The nanobody covered a patch on a bacterial PilZ domain-containing protein where a short helix lies beside β-strands. The helix presented mostly hydrophobic side chains, while the strands offered a tryptophan, a glutamate and backbone groups available for hydrogen bonding.

Target sequence: MPQGYESERREFVRVKTSLSIRYKFLNQSGDDFDEKIYEGVTQNLSGGGLLLTGKIPDLGWIPDLLMQKIVIGVNIMLPDSPEPIKALTRVAWAEAFEEGSGKFAFGLMFREITKEAQDKIFRFIIKSKMPS

Starting nanobody sequence: QVQLQESGGGLVQAGGSLRLSCAVSGSVLGLIQMDWYRQAPGKQRELVASLSNIGIAAYADSVKGRFTITRDNAKNTVYLQMNSLKPEDTAVYYCHALFRNPASKYTVDEYWGQGTQVTVSS

Predicted complex (target, then binder):
């Protein structure tokens, strides 16, 4: 099982950042599971996914998130883009971010993202690693 | 360095029970999540059960109500109690752990056990 895993993980370059994320909880078909739009942040963005830090309104949703019965639609606010990057994600893992705060860290993997959106993320990552 | 060692697999008749154990060696500082996966011959590996760092458990529909994931923090061991076993539960079962990387709080390290065979006869 350990063969190739570290190399696959390093296939996507990640950048440390602080970007605003708007997100919704959706069912597997992409329809609303919950009506509200939530606000969170990411400190780790790659071409394959992101770390989402944000509140979850009901801890009872975590089992369904981990089993992909509930998925997360994200809008990623890039500073150089007039429109947000939209993607559908699945939860790969969940961690209580700050005890007692109601905040969680979610490892999100892109499930549906356009090639154009993914290219914008790659360009942002490249610019973030280049000296200006 | 973290290592995971599974035990408790074997041959059991349908309707029987087994308890799998996964002992975690090394530091458990930064542990985020413990999971059990399984892989039957010719099939893709599937997530069977997850246990978050705050004790929230999740189960695949095929095992919900029959399997229970628990953790003994004093022994640094996670368990999968498997009841009412069916022939379709036959698989190699893998323990999986996610840790926060100590050099970077935004990086996660994954660890896998070597697997333990569970065979359920009709």
């Amino acid at each position: 099982m350990p063969q190739g895993y570290e190399s696959e993980r390093r296939e996507f370059v990640r950048v440390k950042t602080s970007l605003s994320i708007r997100y919704k909880f959706l069912n597997q078909s992409g329809d609303d599971f919950d009506e509200k739009i939530y606000e969170g942040v990411t400190q780790n963005l790659s071409g394959g996914g992101l770390l989402l830090t944000g509140k979850i309104p009901d801890l009872g949703w975590i089992p369904d998130l981990l089993m992909q019965k509930i998925v997360i639609g994200v809008n990623i606010m890039l500073p150089d883009s007039p429109e947000p990057i939209k993607a559908l994600t699945r939860v790969a893992w969940a961690e209580a971010f700050e005890e007692g705060s109601g905040k969680f860290a979610f490892g999100l993997m892109f499930r549906e993202i356009t090639k154009e959106a993914q290219d914008k993320i790659f360009r942002f990552i490249i610019k973030s690693k280049m000296p200006s | 360095q973290v290592q995971l060692q599974e035990s408790g697999g074997g041959l059991v008749q349908a309707g029987g029970s087994l308890r799998l154990s996964c002992a975690v060696s090394g530091s458990v500082l930064g542990l985020i999540q413990m999971d059990w996966y399984r892989q039957a011959p010719g099939k893709q590996r599937e997530l069977v059960a997850s246990l978050s760092n705050i004790g929230i458990a999740a189960y695949a529909d095929s095992v919900k109500g029959r399997f229970t994931i628990t953790r003994d923090n004093a022994k640094n061991t996670v368990y999968l109690q498997m009841n009412s076993l069916k022939p379709e539960d036959t698989a190699v079962y893998y323990c999986h752990a996610l840790f926060r990387n100590p050099a970077s709080k935004y990086t996660v390290d994954e660890y896998w056990g070597q697997g333990t065979q569970v065979t359920v006869s009709s």

Residues are numbered sequentially along each chain, without an antibody numbering scheme. Nothing was measured: all structures were predicted, and each effect came from comparing the computed interfaces.

At the start, binder residues I32, Q33, L98 and V108 surrounded target W93, and binder R100 formed a salt bridge with target E95. Binder L47, I56 and A58 lay along the helix, between them covering target I62, P63, L66 and M67. Each variant was made from and compared with the incumbent, the best design up to that point.

## Variant 1: A58Q and Y106A

With A58Q in CDR2 and Y106A in CDR3, predicted binding was far weaker, and the starting design remained the incumbent. Binder A58 had nestled against target P63, L66 and M67. Binder Y106 had rested on target K16, Q43, N44 and L51, with a backbone hydrogen bond to N44. The variant could not be placed reliably on the target. Crowding by a polar glutamine and loss of the aromatic ring were both plausible causes.

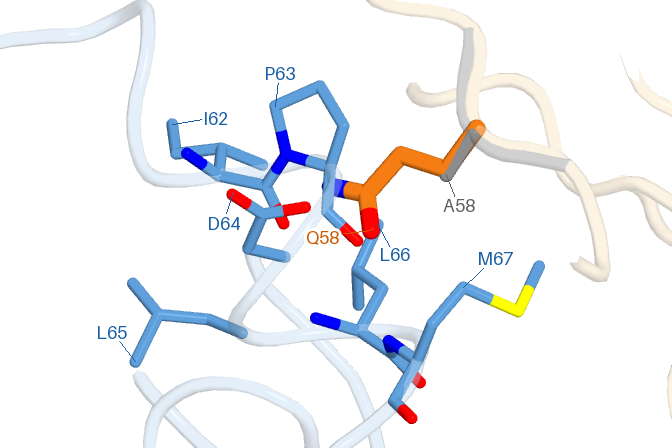
A58Q is laid onto the earlier design's pose near target P63, L66 and M67, with the old side chain gray, the new one orange and target residues blue. Throughout, dashed lines are the polar contacts of just the one model drawn; only those that persist from model to model count as bonds in the text.

## Variant 2: Y106I and V108D

The CDR3 substitutions Y106I and V108D were predicted to destabilize the complex severely, and neither was kept. No credible binding mode emerged. Besides removing the tyrosine ring, the pair put a carboxylate where binder V108 had touched target W93. Burying a charge beside an indole is generally costly, although this variant did not isolate that effect.

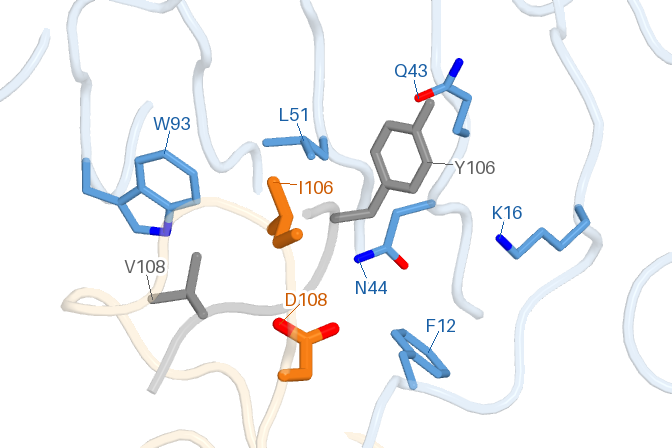
Y106I and V108D are shown with target K16, Q43, N44, L51 and W93.

## Variant 3: Y106R

Computed binding went up with Y106R, and this variant became the incumbent. The arginine kept contact with target N44 and L51 and reached F97, giving up K16, Q43 and the hydrogen bond to N44. Elsewhere, binder V108 and E110 gained main-chain hydrogen bonds to target R10 and E8, respectively. Arginine's long stem can pack while its charged tip stays solvated, which may have let CDR3 settle against the target's N-terminal segment.

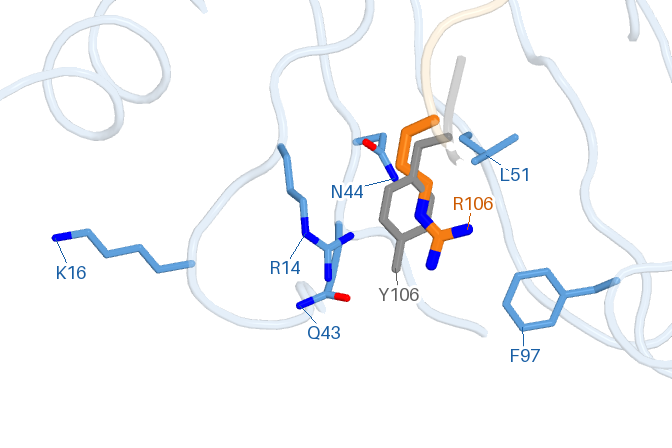
Y106R is shown among target R14, K16, Q43, N44, L51 and F97.

## Variant 4: I32V and V108F

Combining I32V in CDR1 with V108F in CDR3 made the modelled interface deteriorate sharply, so the incumbent stood. Binder I32 had contacted target W93 and E95, while binder V108 had touched W93 and hydrogen-bonded to the target backbone at R10. The new complex was too uncertain to interpret. A phenyl ring might have overfilled the space beside W93, but either substitution could have contributed.

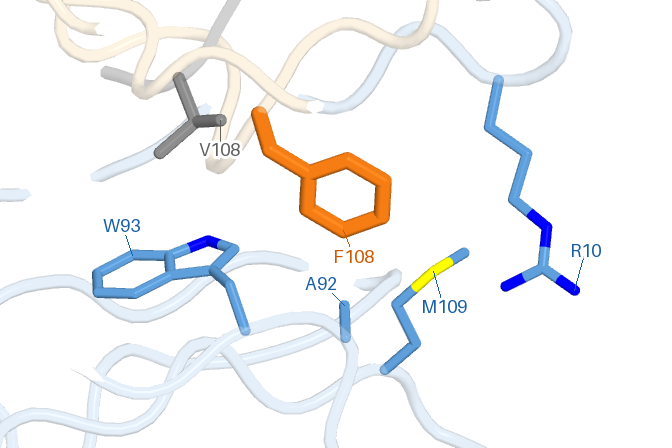
V108F is shown beside target R10, A92, W93 and M109.

## Variant 5: S50E

S50E in CDR2 was predicted to diminish binding greatly and was dropped. The serine had only grazed target L66 and M67, and the glutamate variant found no dependable orientation. A longer, charged side chain probably had neither room nor a polar partner against these hydrophobic residues.

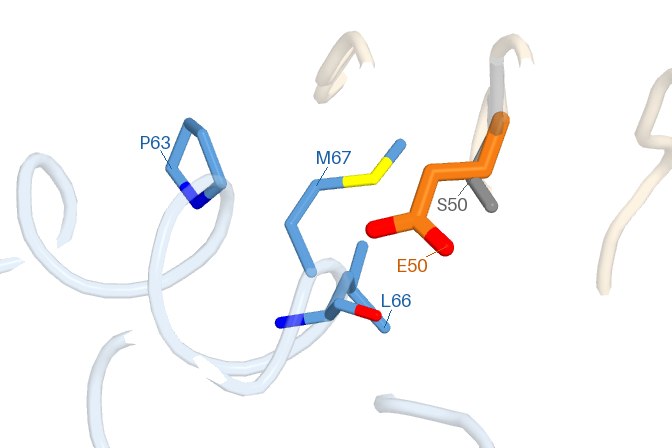
S50E is laid onto the earlier design's pose next to target P63, L66 and M67.

## Variant 6: A58G

A58G left predicted binding essentially unchanged, and alanine was retained. Without the methyl group, packing against target P63, L66 and M67 dwindled to glancing contact with P63 and M67. The nanobody shifted, gaining a hydrogen bond from its Y59 backbone to target K69. It lost the main-chain bonds to target R10 and E8, but also an unfavorable approach between binder E110 and target E8. These changes may have roughly cancelled.

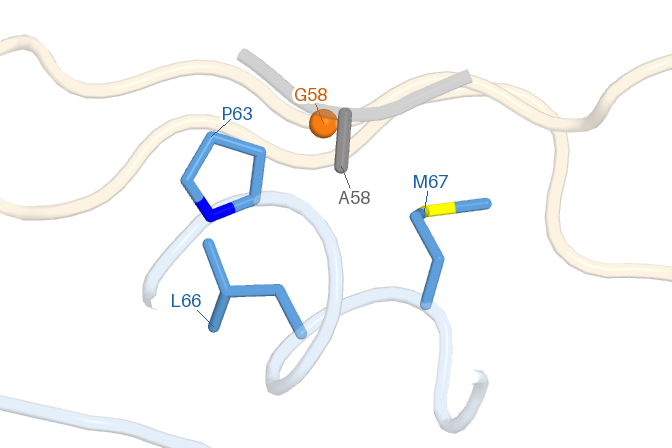
A58G is shown with target P63, L66 and M67.

## Variant 7: Q33M

Computed binding went down with Q33M in CDR1, which was not carried forward. In the incumbent, Q33 lay against target W93 and hydrogen-bonded to the backbone of target A92. Methionine kept the W93 contact and added target L66, but could not replace that bond. The main-chain bond from binder E110 to target E8 also disappeared. The extra hydrophobic contact apparently did not repay the polar losses.

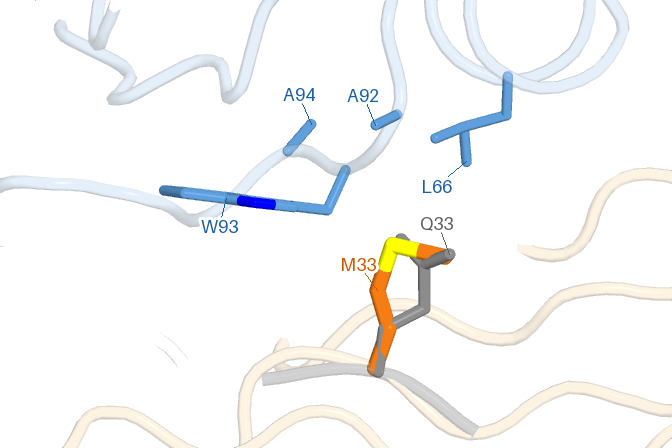
Q33M is shown with target L66, A92, W93 and A94.

## Variant 8: R100V

Predicted binding was much weaker after R100V in CDR3, and the incumbent was unchanged. The arginine had paired with target E95, a salt bridge that a short, neutral valine cannot make. No trustworthy complex was obtained, suggesting that this charge pair helped anchor the loop.

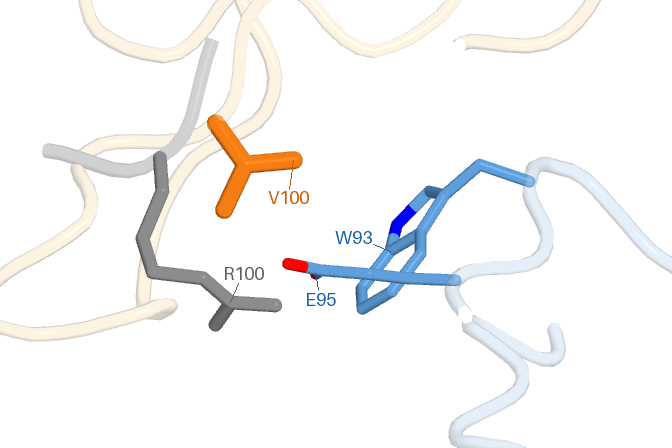
R100V is shown near target W93 and E95.

## Variant 9: A58L

The modelled interface deteriorated badly with A58L, so alanine stayed. Leucine matched the hydrophobic character of target P63, L66 and M67, yet the nanobody no longer had a well-defined placement. Since glycine had been tolerated and the glutamine-containing variant had not, limited space at position 58 was the likeliest explanation.

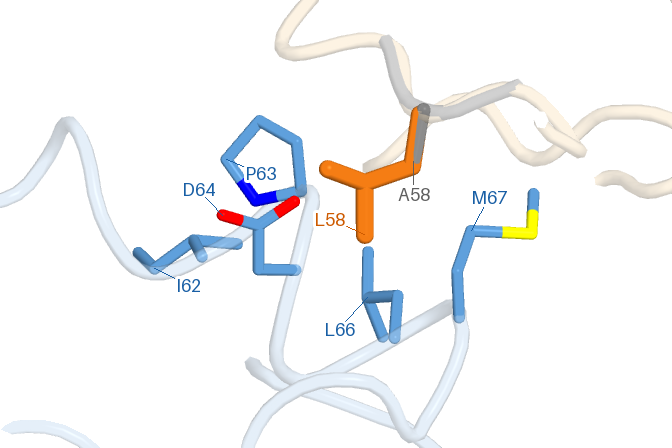
A58L is laid onto the earlier design's pose beside target I62, P63, D64, L66 and M67.

## Variant 10: R100N

R100N was predicted to destabilize the complex strongly and was set aside. Asparagine is polar but lacks the charge and reach with which arginine met target E95, and the binding mode again became uncertain. Taken with R100V, this suggested that polarity alone could not stand in for the salt bridge.

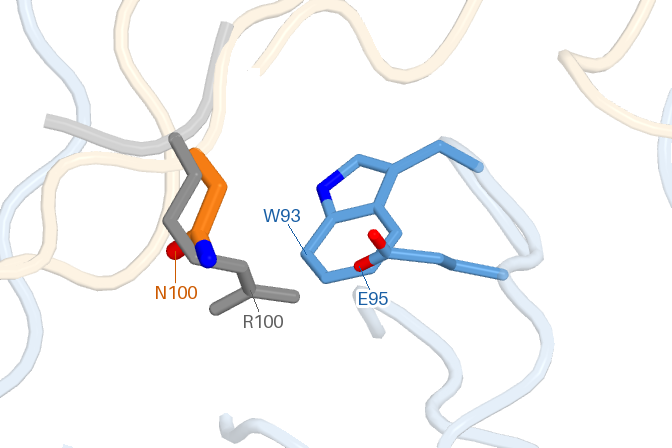
R100N is laid onto the earlier design's pose near target W93 and E95.

## Variant 11: A57V

With A57V in CDR2, computed binding fell, and the incumbent held. Both alanine and valine merely brushed target P63, so the local contacts did not explain the result. The nanobody did move, losing contact between its R106 and target N44, the backbone bond from its V108 to target R10, and a salt bridge from its D109 to target R9. The cost may therefore have been indirect.

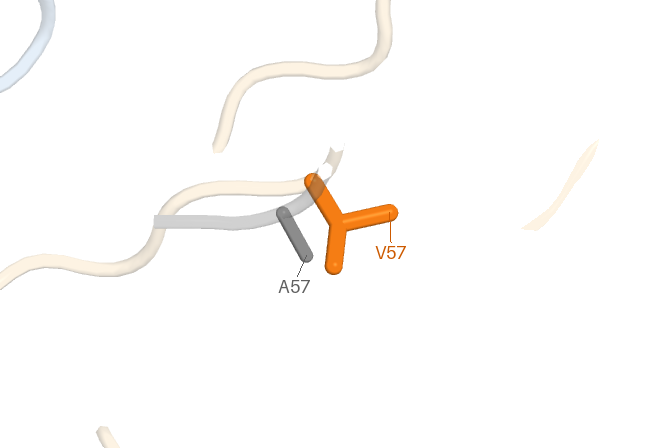
A57V is shown with no target residue close enough to be drawn.

## Variant 12: L98V and Y111T

Together, L98V and Y111T in CDR3 were predicted to boost binding greatly, giving a new incumbent. Valine preserved leucine's contact with target W93. Binder Y111 had skimmed target E6 and S7, whereas threonine made no consistent contact. As the nanobody repositioned, its E110 came to rest on target Y5 and lost its backbone bond to E8 and salt bridge to R10. Binder R106 also left target N44. Smaller side chains may have allowed better seating, but the contacts did not account for so large a gain, and neither substitution was tested alone.

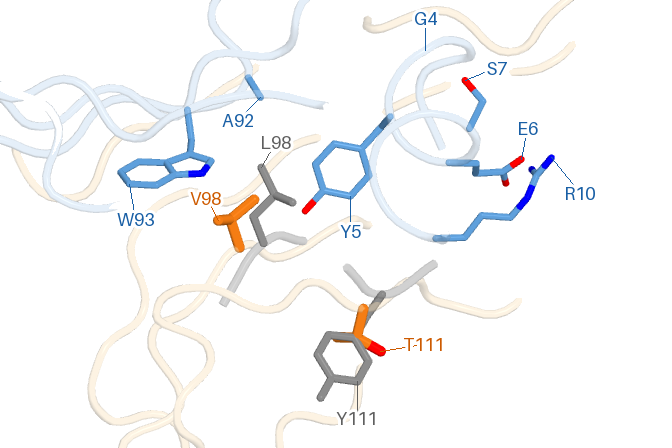
L98V and Y111T are shown with target Y5, E6, S7, R10, A92 and W93.

## Variant 13: V98E and E110M

Computed binding dropped steeply with V98E and E110M in CDR3, and both were discarded. Binder V98 had leaned on target W93 and binder E110 on target Y5, but the variant gave no reliable structure to compare. An acid beside W93 was a plausible liability, as with V108D, although each acid had arrived with a second substitution.

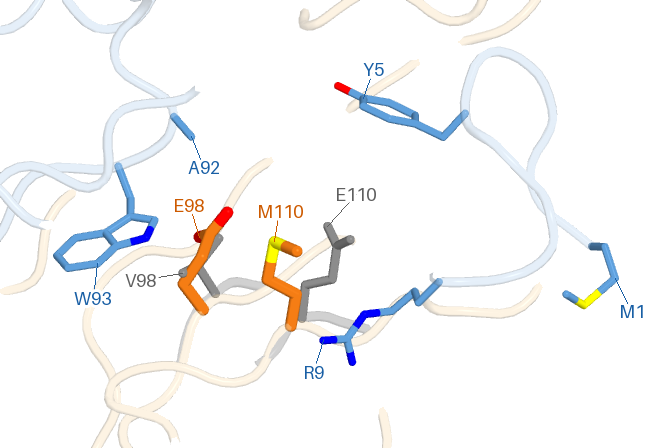
V98E and E110M are shown with target M1, Y5, R9, A92 and W93.

## Variant 14: L29S and S52I

L29S in CDR1 and S52I in CDR2 improved the modelled interface, and both entered the incumbent. Position 29 had no persistent target contact before or after. Binder S52 had scarcely reached target A94, whereas isoleucine packed against both A94 and L66. This hydrophobic bridge between strand and helix offered a reasonable explanation, though a contribution from L29S could not be excluded.

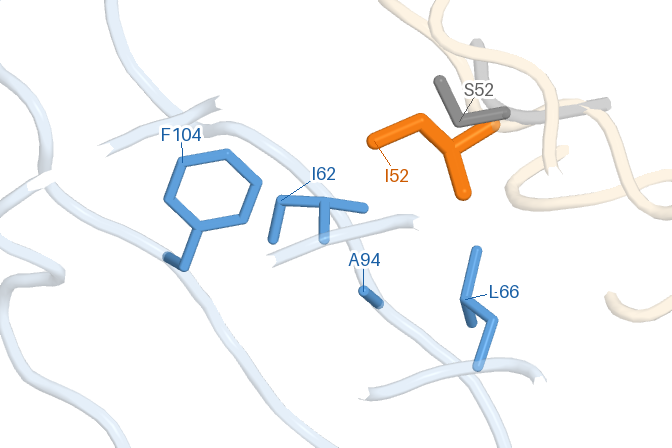
S52I is shown among target I62, L66, A94 and F104.

## Variant 15: Q33M and I52V

The pair Q33M and I52V made predicted binding far weaker and was not retained. Methionine again touched target L66 and W93 at the expense of glutamine's hydrogen bond, here to the backbone of target A94. Valine, one carbon smaller than isoleucine, made only marginal contact with target I62, L66, A94 and A96, and the nanobody shifted. Looser packing may have compounded the penalty seen with Q33M alone.

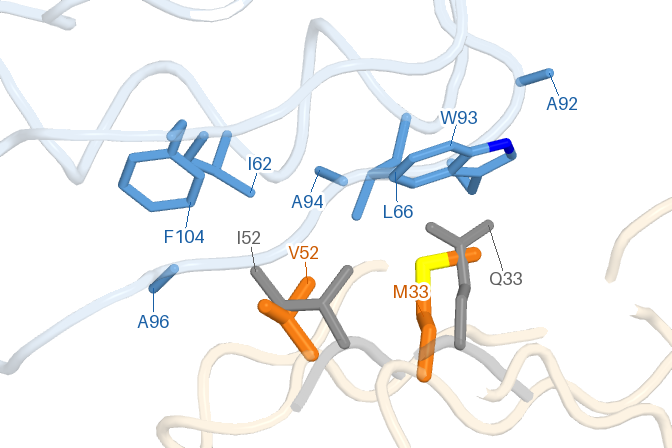
Q33M and I52V are shown with target I62, L66, W93, A94 and A96.

## Variant 16: I32V

Computed binding held about level with I32V, and the incumbent was kept. Valine maintained isoleucine's contacts with target W93 and E95, while binder E110 gained contact with target R9. This tolerance pointed to V108F as the likelier problem in variant 4, although the background had since changed.

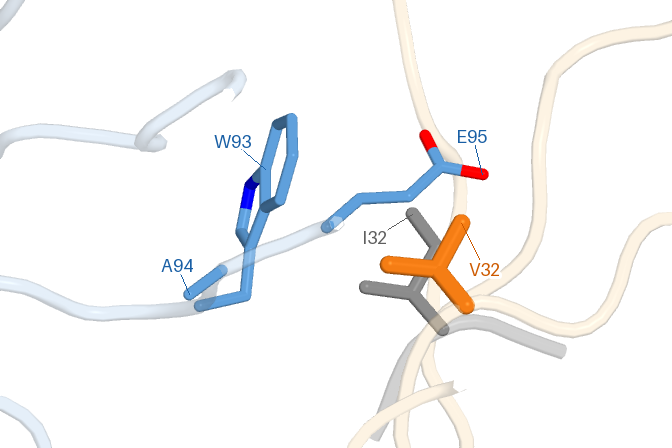
I32V is shown beside target W93, A94 and E95.

## The best design

Variant 14 was the best overall, with far stronger predicted binding than the start. It carried L29S, S52I, L98V, Y106R and Y111T, and its interface was modelled with confidence. In that complex, binder R106 lay against target E11, and framework residues R45, Y94 and W112 covered target P2 and Y5.

Final nanobody sequence: QVQLQESGGGLVQAGGSLRLSCAVSGSVSGLIQMDWYRQAPGKQRELVASLINIGIAAYADSVKGRFTITRDNAKNTVYLQMNSLKPEDTAVYYCHAVFRNPASKRTVDETWGQGTQVTVSS

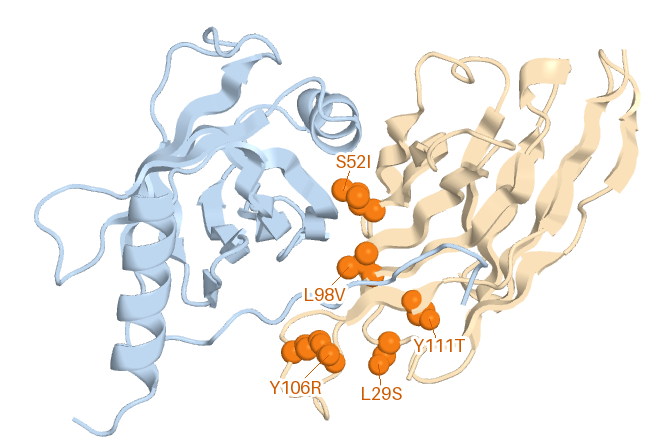
The whole final complex is shown with the target pale blue, the binder pale orange and the side chains that differ from the start as orange spheres.

## What the predictions favored

Around target W93, the predictions favored compact aliphatic side chains: isoleucine or valine at binder position 32, and valine at 98 and 108. Along the same strand, they favored glutamine at 33 to hydrogen-bond with the target backbone and arginine at 100 to pair with target E95. Arginine was also preferred to tyrosine at binder position 106.

Against the helix, the preferred design had isoleucine at 52, spanning target L66 and A94, while position 58 needed to stay as small as alanine or glycine. The changes to avoid were glutamate at 50, added bulk at 57 or 58, methionine at 33 and short neutral residues at 100. Acidic or bulky aromatic residues beside target W93 also appeared unfavorable, though that evidence came only from paired substitutions.